# Mutating a minibinder against acetolactate synthase

The target was acetolactate synthase from the Telluria group, possibly a single domain of the enzyme.

Target sequence: MNELVQTLQKTFRLRVEAHTATDSLESALAIIRRGGIELRGVRMEAGLHGMEVQLRVAAEEEEALTLCRMRLCNVIGILKIRETPRPAPALQ

Starting binder sequence: DKDIKEFKEVRDELKKLADKMLNNLDEPDAKDLQKFLSLFDRMKGILEEAKKKGEKVDEAKKDIAEARKELRKFFKKAIEKALKQ

Nothing here was measured: every structure and every effect on binding is a computed prediction.

## Trial 1: R72K

R72, in the binder's third helix, packed against target T22 and E26 and formed salt bridges with D23 and E26. R72K was predicted to be detrimental to binding. Lysine kept T22 and D23 but lost E26, suggesting that arginine's broader charged group spanned the acidic residues better.

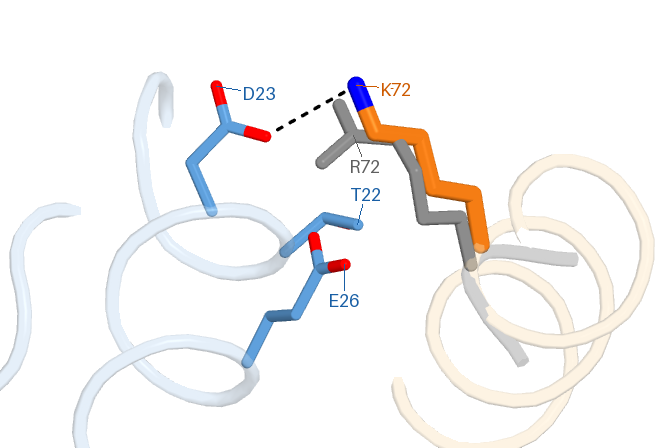
R72K beside target T22, D23 and E26, with the old side chain gray, the new one orange and target residues blue. Dashes in these pictures mark polar contacts in a single prediction; only those that persist from model to model count as bonds in the text.

## Trial 2: D41P

D41, in the binder's second helix, formed a salt bridge with target R33. With D41P, predicted binding moved downward. Proline only grazed R33, although binder F75 gained contact with target T22. Losing the charge probably mattered, and proline may also have strained the helix.

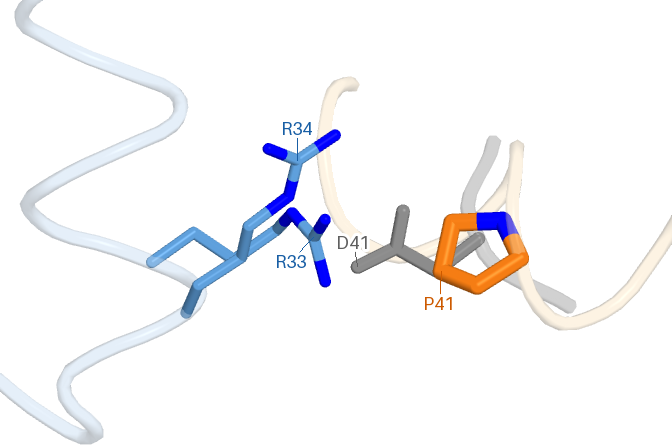
D41P with target R33 and R34.

## Trial 3: D41I

D41I replaced the same partner of target R33 with a branched hydrocarbon. Bearing this mutation, the binder was expected to bind less strongly. Isoleucine packed against R33, but nonpolar contact apparently could not substitute for the salt bridge.

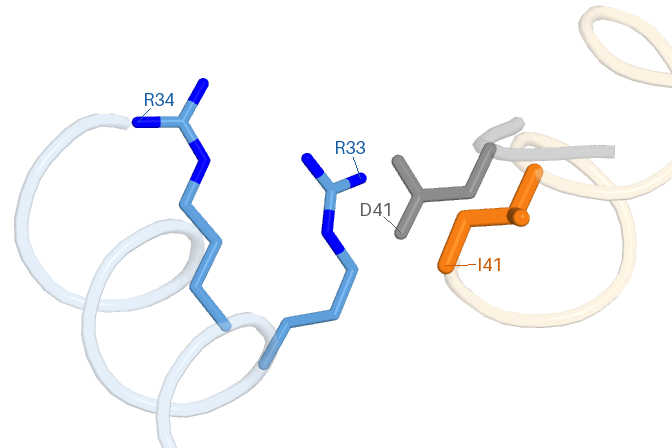
D41I with target R33 and R34.

## Trial 4: A82V

A82, near the end of the binder's third helix, rested on target strand residues M44 and E45. Predicted binding after A82V was stronger, and the variant became the best design so far.

Valine also reached target A46, probably covering the strand more fully. Elsewhere, binder D26 gained a backbone hydrogen bond with M44, P28 met V42 and F74 met M44, while F75 left M44 and I79 left L25. The benefit may therefore have included a small resettling of the interface.

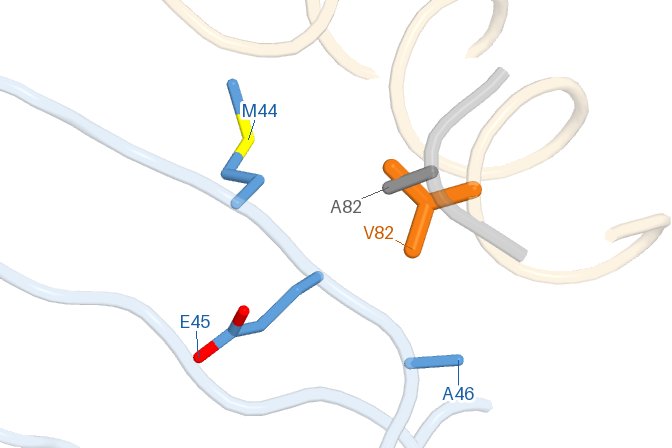
A82V with target M44, E45 and A46.

## Trial 5: R72Y

In the A82V design, binder R72 touched target T22 and formed salt bridges with D23 and E26. Versus the best design so far, the R72Y variant was predicted to be much the weaker binder. Tyrosine retained only T22, and binder L71 gained contact with E26. A neutral ring presumably left the acidic patch without a charge partner.

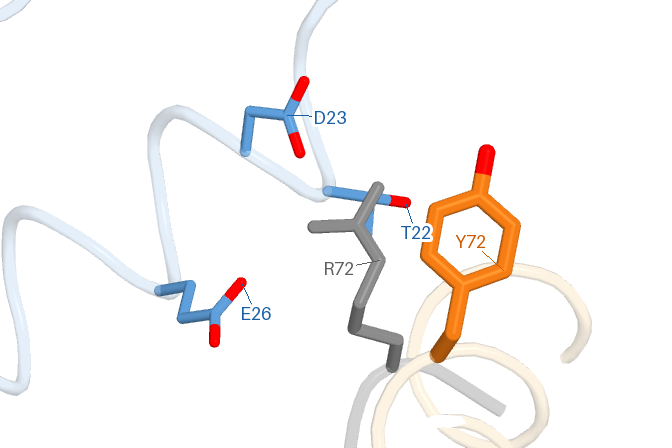
R72Y with target T22, D23 and E26.

## Trial 6: D41W

Binder D41 still formed its salt bridge with target R33 when D41W was tried. The mutation was predicted to lower affinity. Tryptophan lay against R33, while binder F74 lost target M44 and I79 lost T22. Even a large aromatic surface seemed a poor exchange for a negative charge.

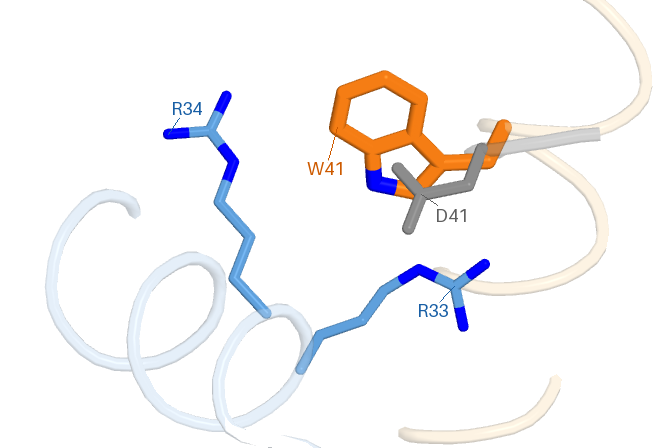
D41W with target R33 and R34.

## Trial 7: P28W

P28, in the loop before the binder's second helix, packed against target V42 and M44. P28W was detrimental to modelled binding.

Tryptophan kept these contacts, and binder I79 regained target L25. However, binder D26 lost its hydrogen bond to M44, E27 its salt bridge to R43, and Q34 its packing against E38. Proline's rigid ring may have held the loop in a shape that suited its neighbors.

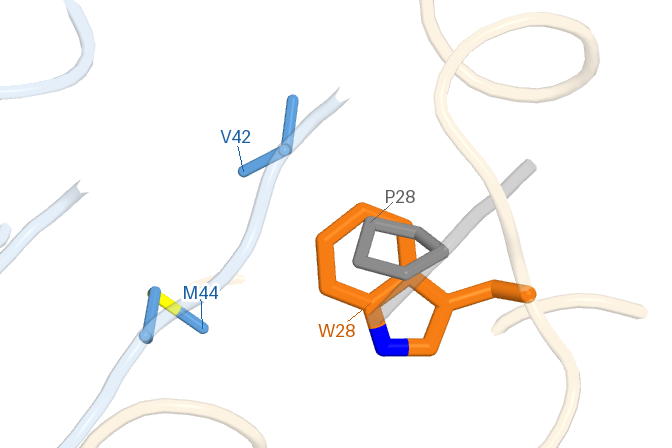
P28W with target V42 and M44.

## Trial 8: E27I

E27, in the same binder loop, formed a salt bridge with target R43. E27I sent predicted binding downward. Isoleucine found no lasting contact, and binder D26 and F74 lost their links to target M44, amid other packing shifts. Removing the charge pair plausibly loosened the loop from the strand.

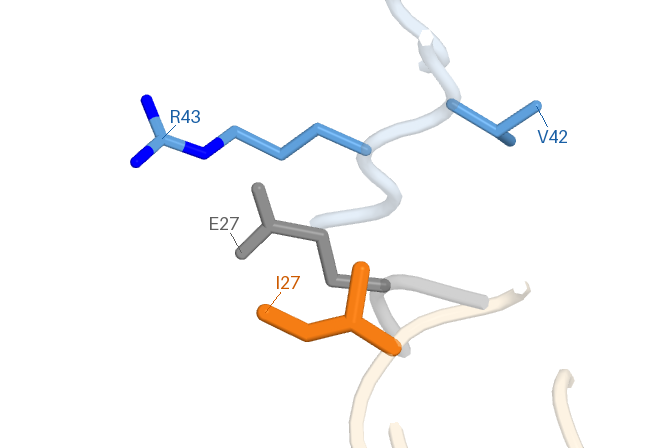
E27I with target V42 and R43.

## Trial 9: P28F

P28F placed another aromatic residue where the binder's proline lay against target V42 and M44. This variant was expected to bind far less strongly. Phenylalanine touched only V42, and binder D26, E27 and Q34 lost the same interactions as with tryptophan. A disturbed loop was again a likely cause, and losing M44 may have added to the cost.

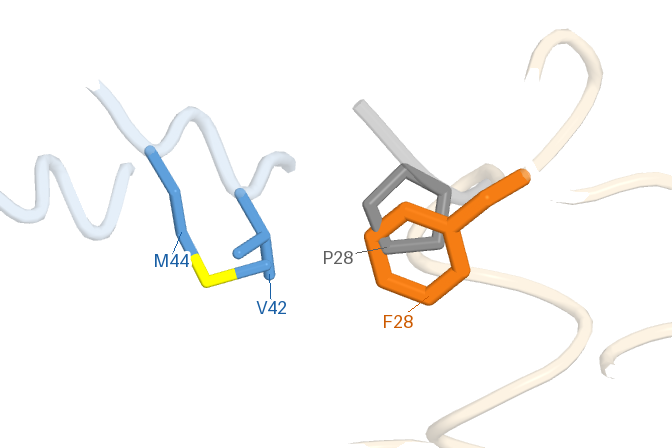
P28F with target V42 and M44.

## Trial 10: D26S

Binder loop residue D26 made a backbone-to-backbone hydrogen bond with target M44. Computed binding after D26S was about the same, and the mutation was not carried forward. Serine preserved the bond, as was reasonable for an interaction that used no side-chain atoms.

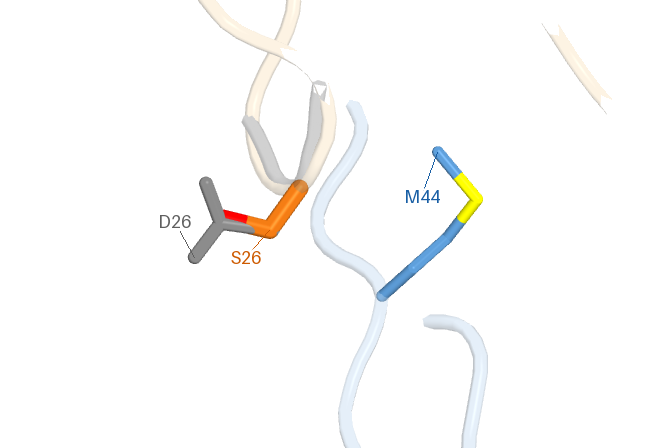
D26S with target M44.

## Trial 11: D41N

D41N exchanged the binder aspartate paired with target R33 for a neutral residue of similar shape. Versus the best design so far, the variant was predicted to be the weaker binder. Asparagine scarcely reached R33, and binder D26 and F74 lost contact with target M44. With size nearly unchanged, this was the clearest sign that charge mattered at this position.

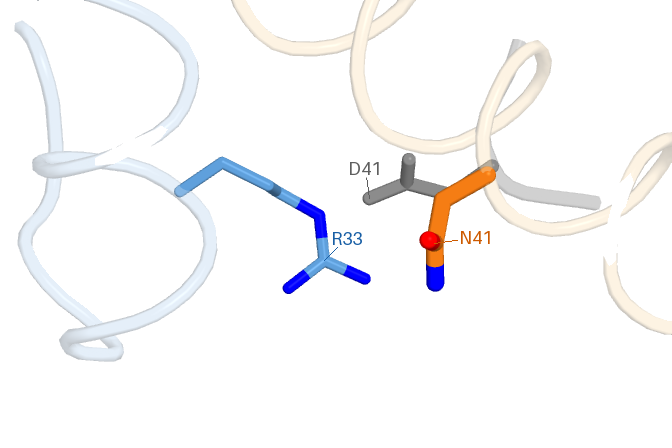
D41N with target R33.

## Trial 12: Q34R

Q34, in the binder's second helix, packed against target E38 and hydrogen-bonded to the backbone of L39. Q34R was predicted to enhance affinity and joined A82V in the best design so far.

Arginine kept these interactions, packed against L39 and added a salt bridge with E38. Binder D41 also gained packing against target R33, and R72 against E26. The likely advantage was a complementary charge that came without sacrificing the hydrogen bond.

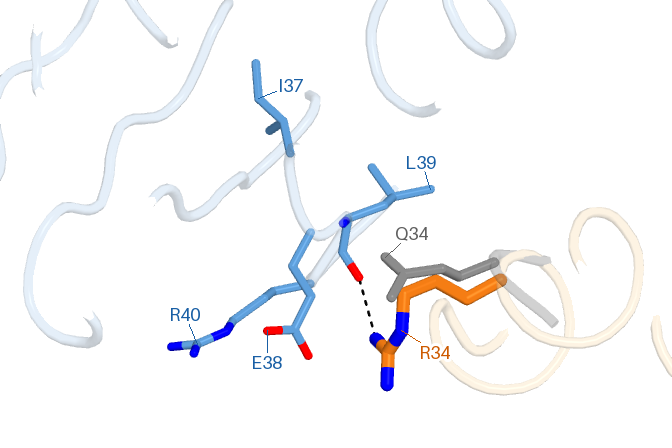
Binder Q34R with target I37, E38, L39 and R40.

## Trial 13: R72K

R72K was tried again, now in the A82V+Q34R design, where binder R72 packed against target T22 and E26 and paired with D23 and E26. It was strongly detrimental to predicted binding.

Lysine kept the packing and the D23 salt bridge, but not the bridge to E26. Binder K76 also left target T22, while L83 met A46. Positive charge alone again seemed insufficient.

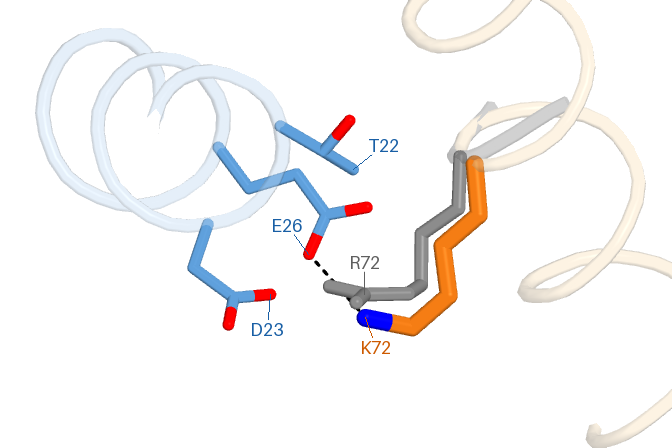
R72K with target T22, D23 and E26.

## Trial 14: R34I

Binder R34 packed against target E38 and L39, with a salt bridge to the former and a hydrogen bond to the latter's backbone. With R34I, predicted binding fell sharply. Only packing against L39 survived, and the binder loop lost contacts with target V42, R43 and M44. The strand probably needed the polar interactions that isoleucine could not supply.

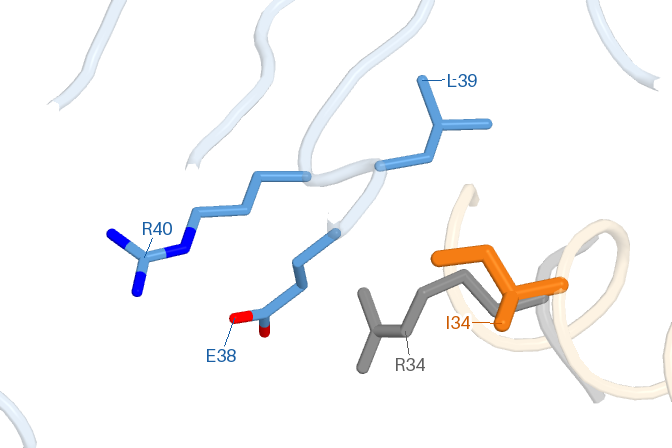
Binder R34I with target E38, L39 and R40.

## Trial 15: F75S

F75, in the binder's third helix, lay against T22, L25 and L29 on the target's helix. Bearing F75S, the binder was expected to bind far less strongly. Its placement on the target became too uncertain for contacts to be described. A small polar side chain presumably left the target's leucines poorly covered.

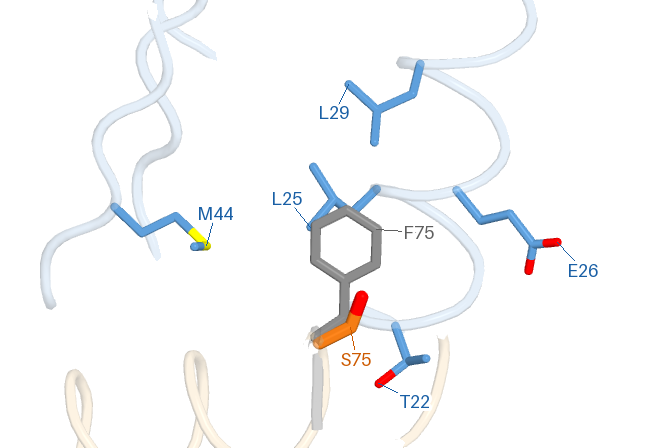
F75S with target T22, L25, E26, L29 and M44.

## Trial 16: P28A

P28A put a small side chain in place of the binder proline that touched target V42 and M44. Modelled binding afterward was much weaker. Alanine made no persistent contact, and binder D26, E27 and L33 lost target M44, R43 and L29, respectively. Since small and large replacements had all fared worse, proline's shape and rigidity seemed more important than bulk.

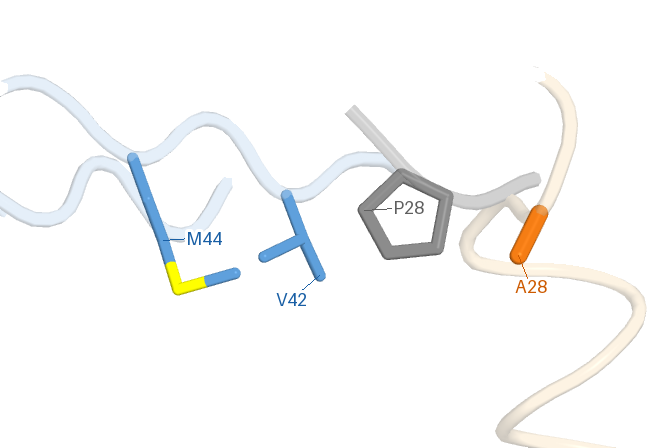
P28A with target V42 and M44.

## Trial 17: L33F

L33, in the binder's second helix, packed against target L29 and L39. Versus the best design so far, the L33F variant was predicted to be a far weaker binder.

Phenylalanine kept these partners and added target V42, and binder L71 reached L29, but the binder loop lost contacts with V42, R43 and M44. The ring may have crowded a space that suited leucine, although the contacts alone did not establish this.

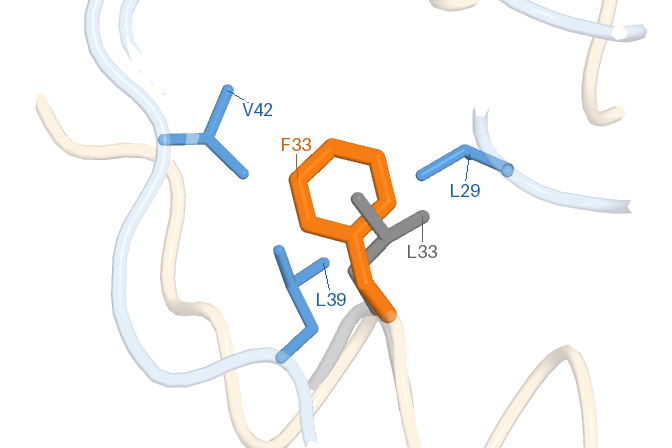
L33F with target L29, L39 and V42.

## Trial 18: F75L

F75L put a smaller, still hydrophobic side chain where binder F75 touched target T22, L25 and L29. The mutation was predicted to enhance affinity and was kept.

Leucine retained L25 and L29 and exchanged T22 for E26, while binder I79 regained target L25. It may have let the helices fit together more closely. The binder loop lost contacts with target V42, R43 and M44 here too, so such losses could not by themselves explain the earlier declines.

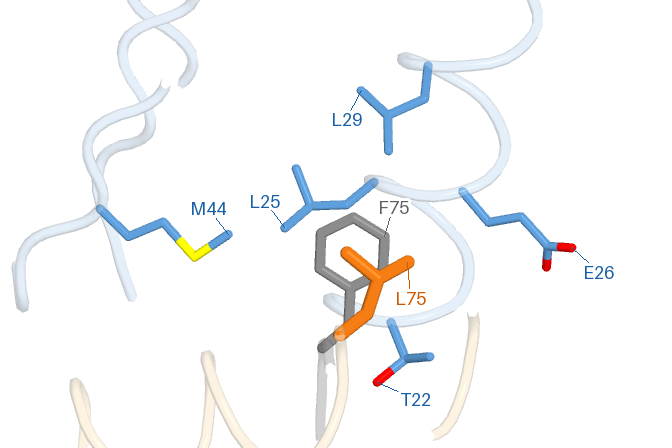
F75L with target T22, L25, E26, L29 and M44.

## The final design

The best design overall was Q34R+F75L+A82V. It was predicted to bind far better than the starting design, and its interface was modelled with confidence.

Final binder sequence: DKDIKEFKEVRDELKKLADKMLNNLDEPDAKDLRKFLSLFDRMKGILEEAKKKGEKVDEAKKDIAEARKELRKFLKKAIEKVLKQ

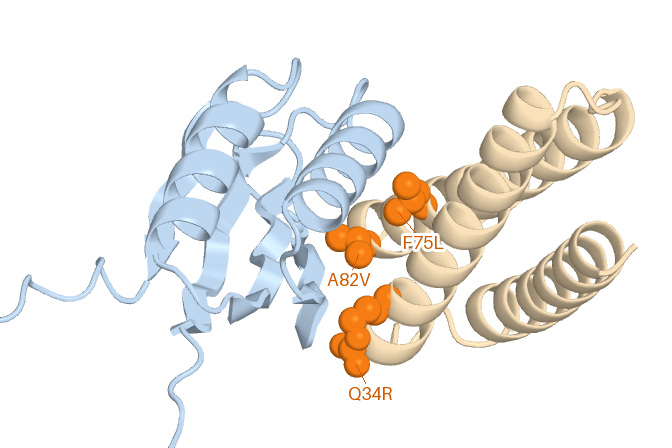
The final complex, with the target pale blue, the binder pale orange and side chains that differ from the start shown as orange spheres.

## What the predictions favored for this target

The predictions favored a hydrophobic center built from moderately sized side chains. Binder L33 covered target L29 and L39, L75 covered L25 and L29, and V82 lay along M44, E45 and A46. Phenylalanine was less favorable than leucine at both 33 and 75, and serine at 75 was very costly. Binder A30, L37, A78 and I79 added to this surface but were never varied.

Around that center, the predictions favored matched charges: binder R34 for target E38, D41 for target R33, and R72 for target D23 and E26. Uncharged residues did worse at each position, and even lysine fell short at 72. Binder R68 also paired with target E26, though its importance went untested.

In the binder loop, position 26 tolerated serine, whereas E27 and P28 were better left unchanged, even though the loop was not among the final design's listed contacts. The changes to avoid were removing paired charges, replacing the loop proline, and adding aromatic bulk merely to touch more of the target.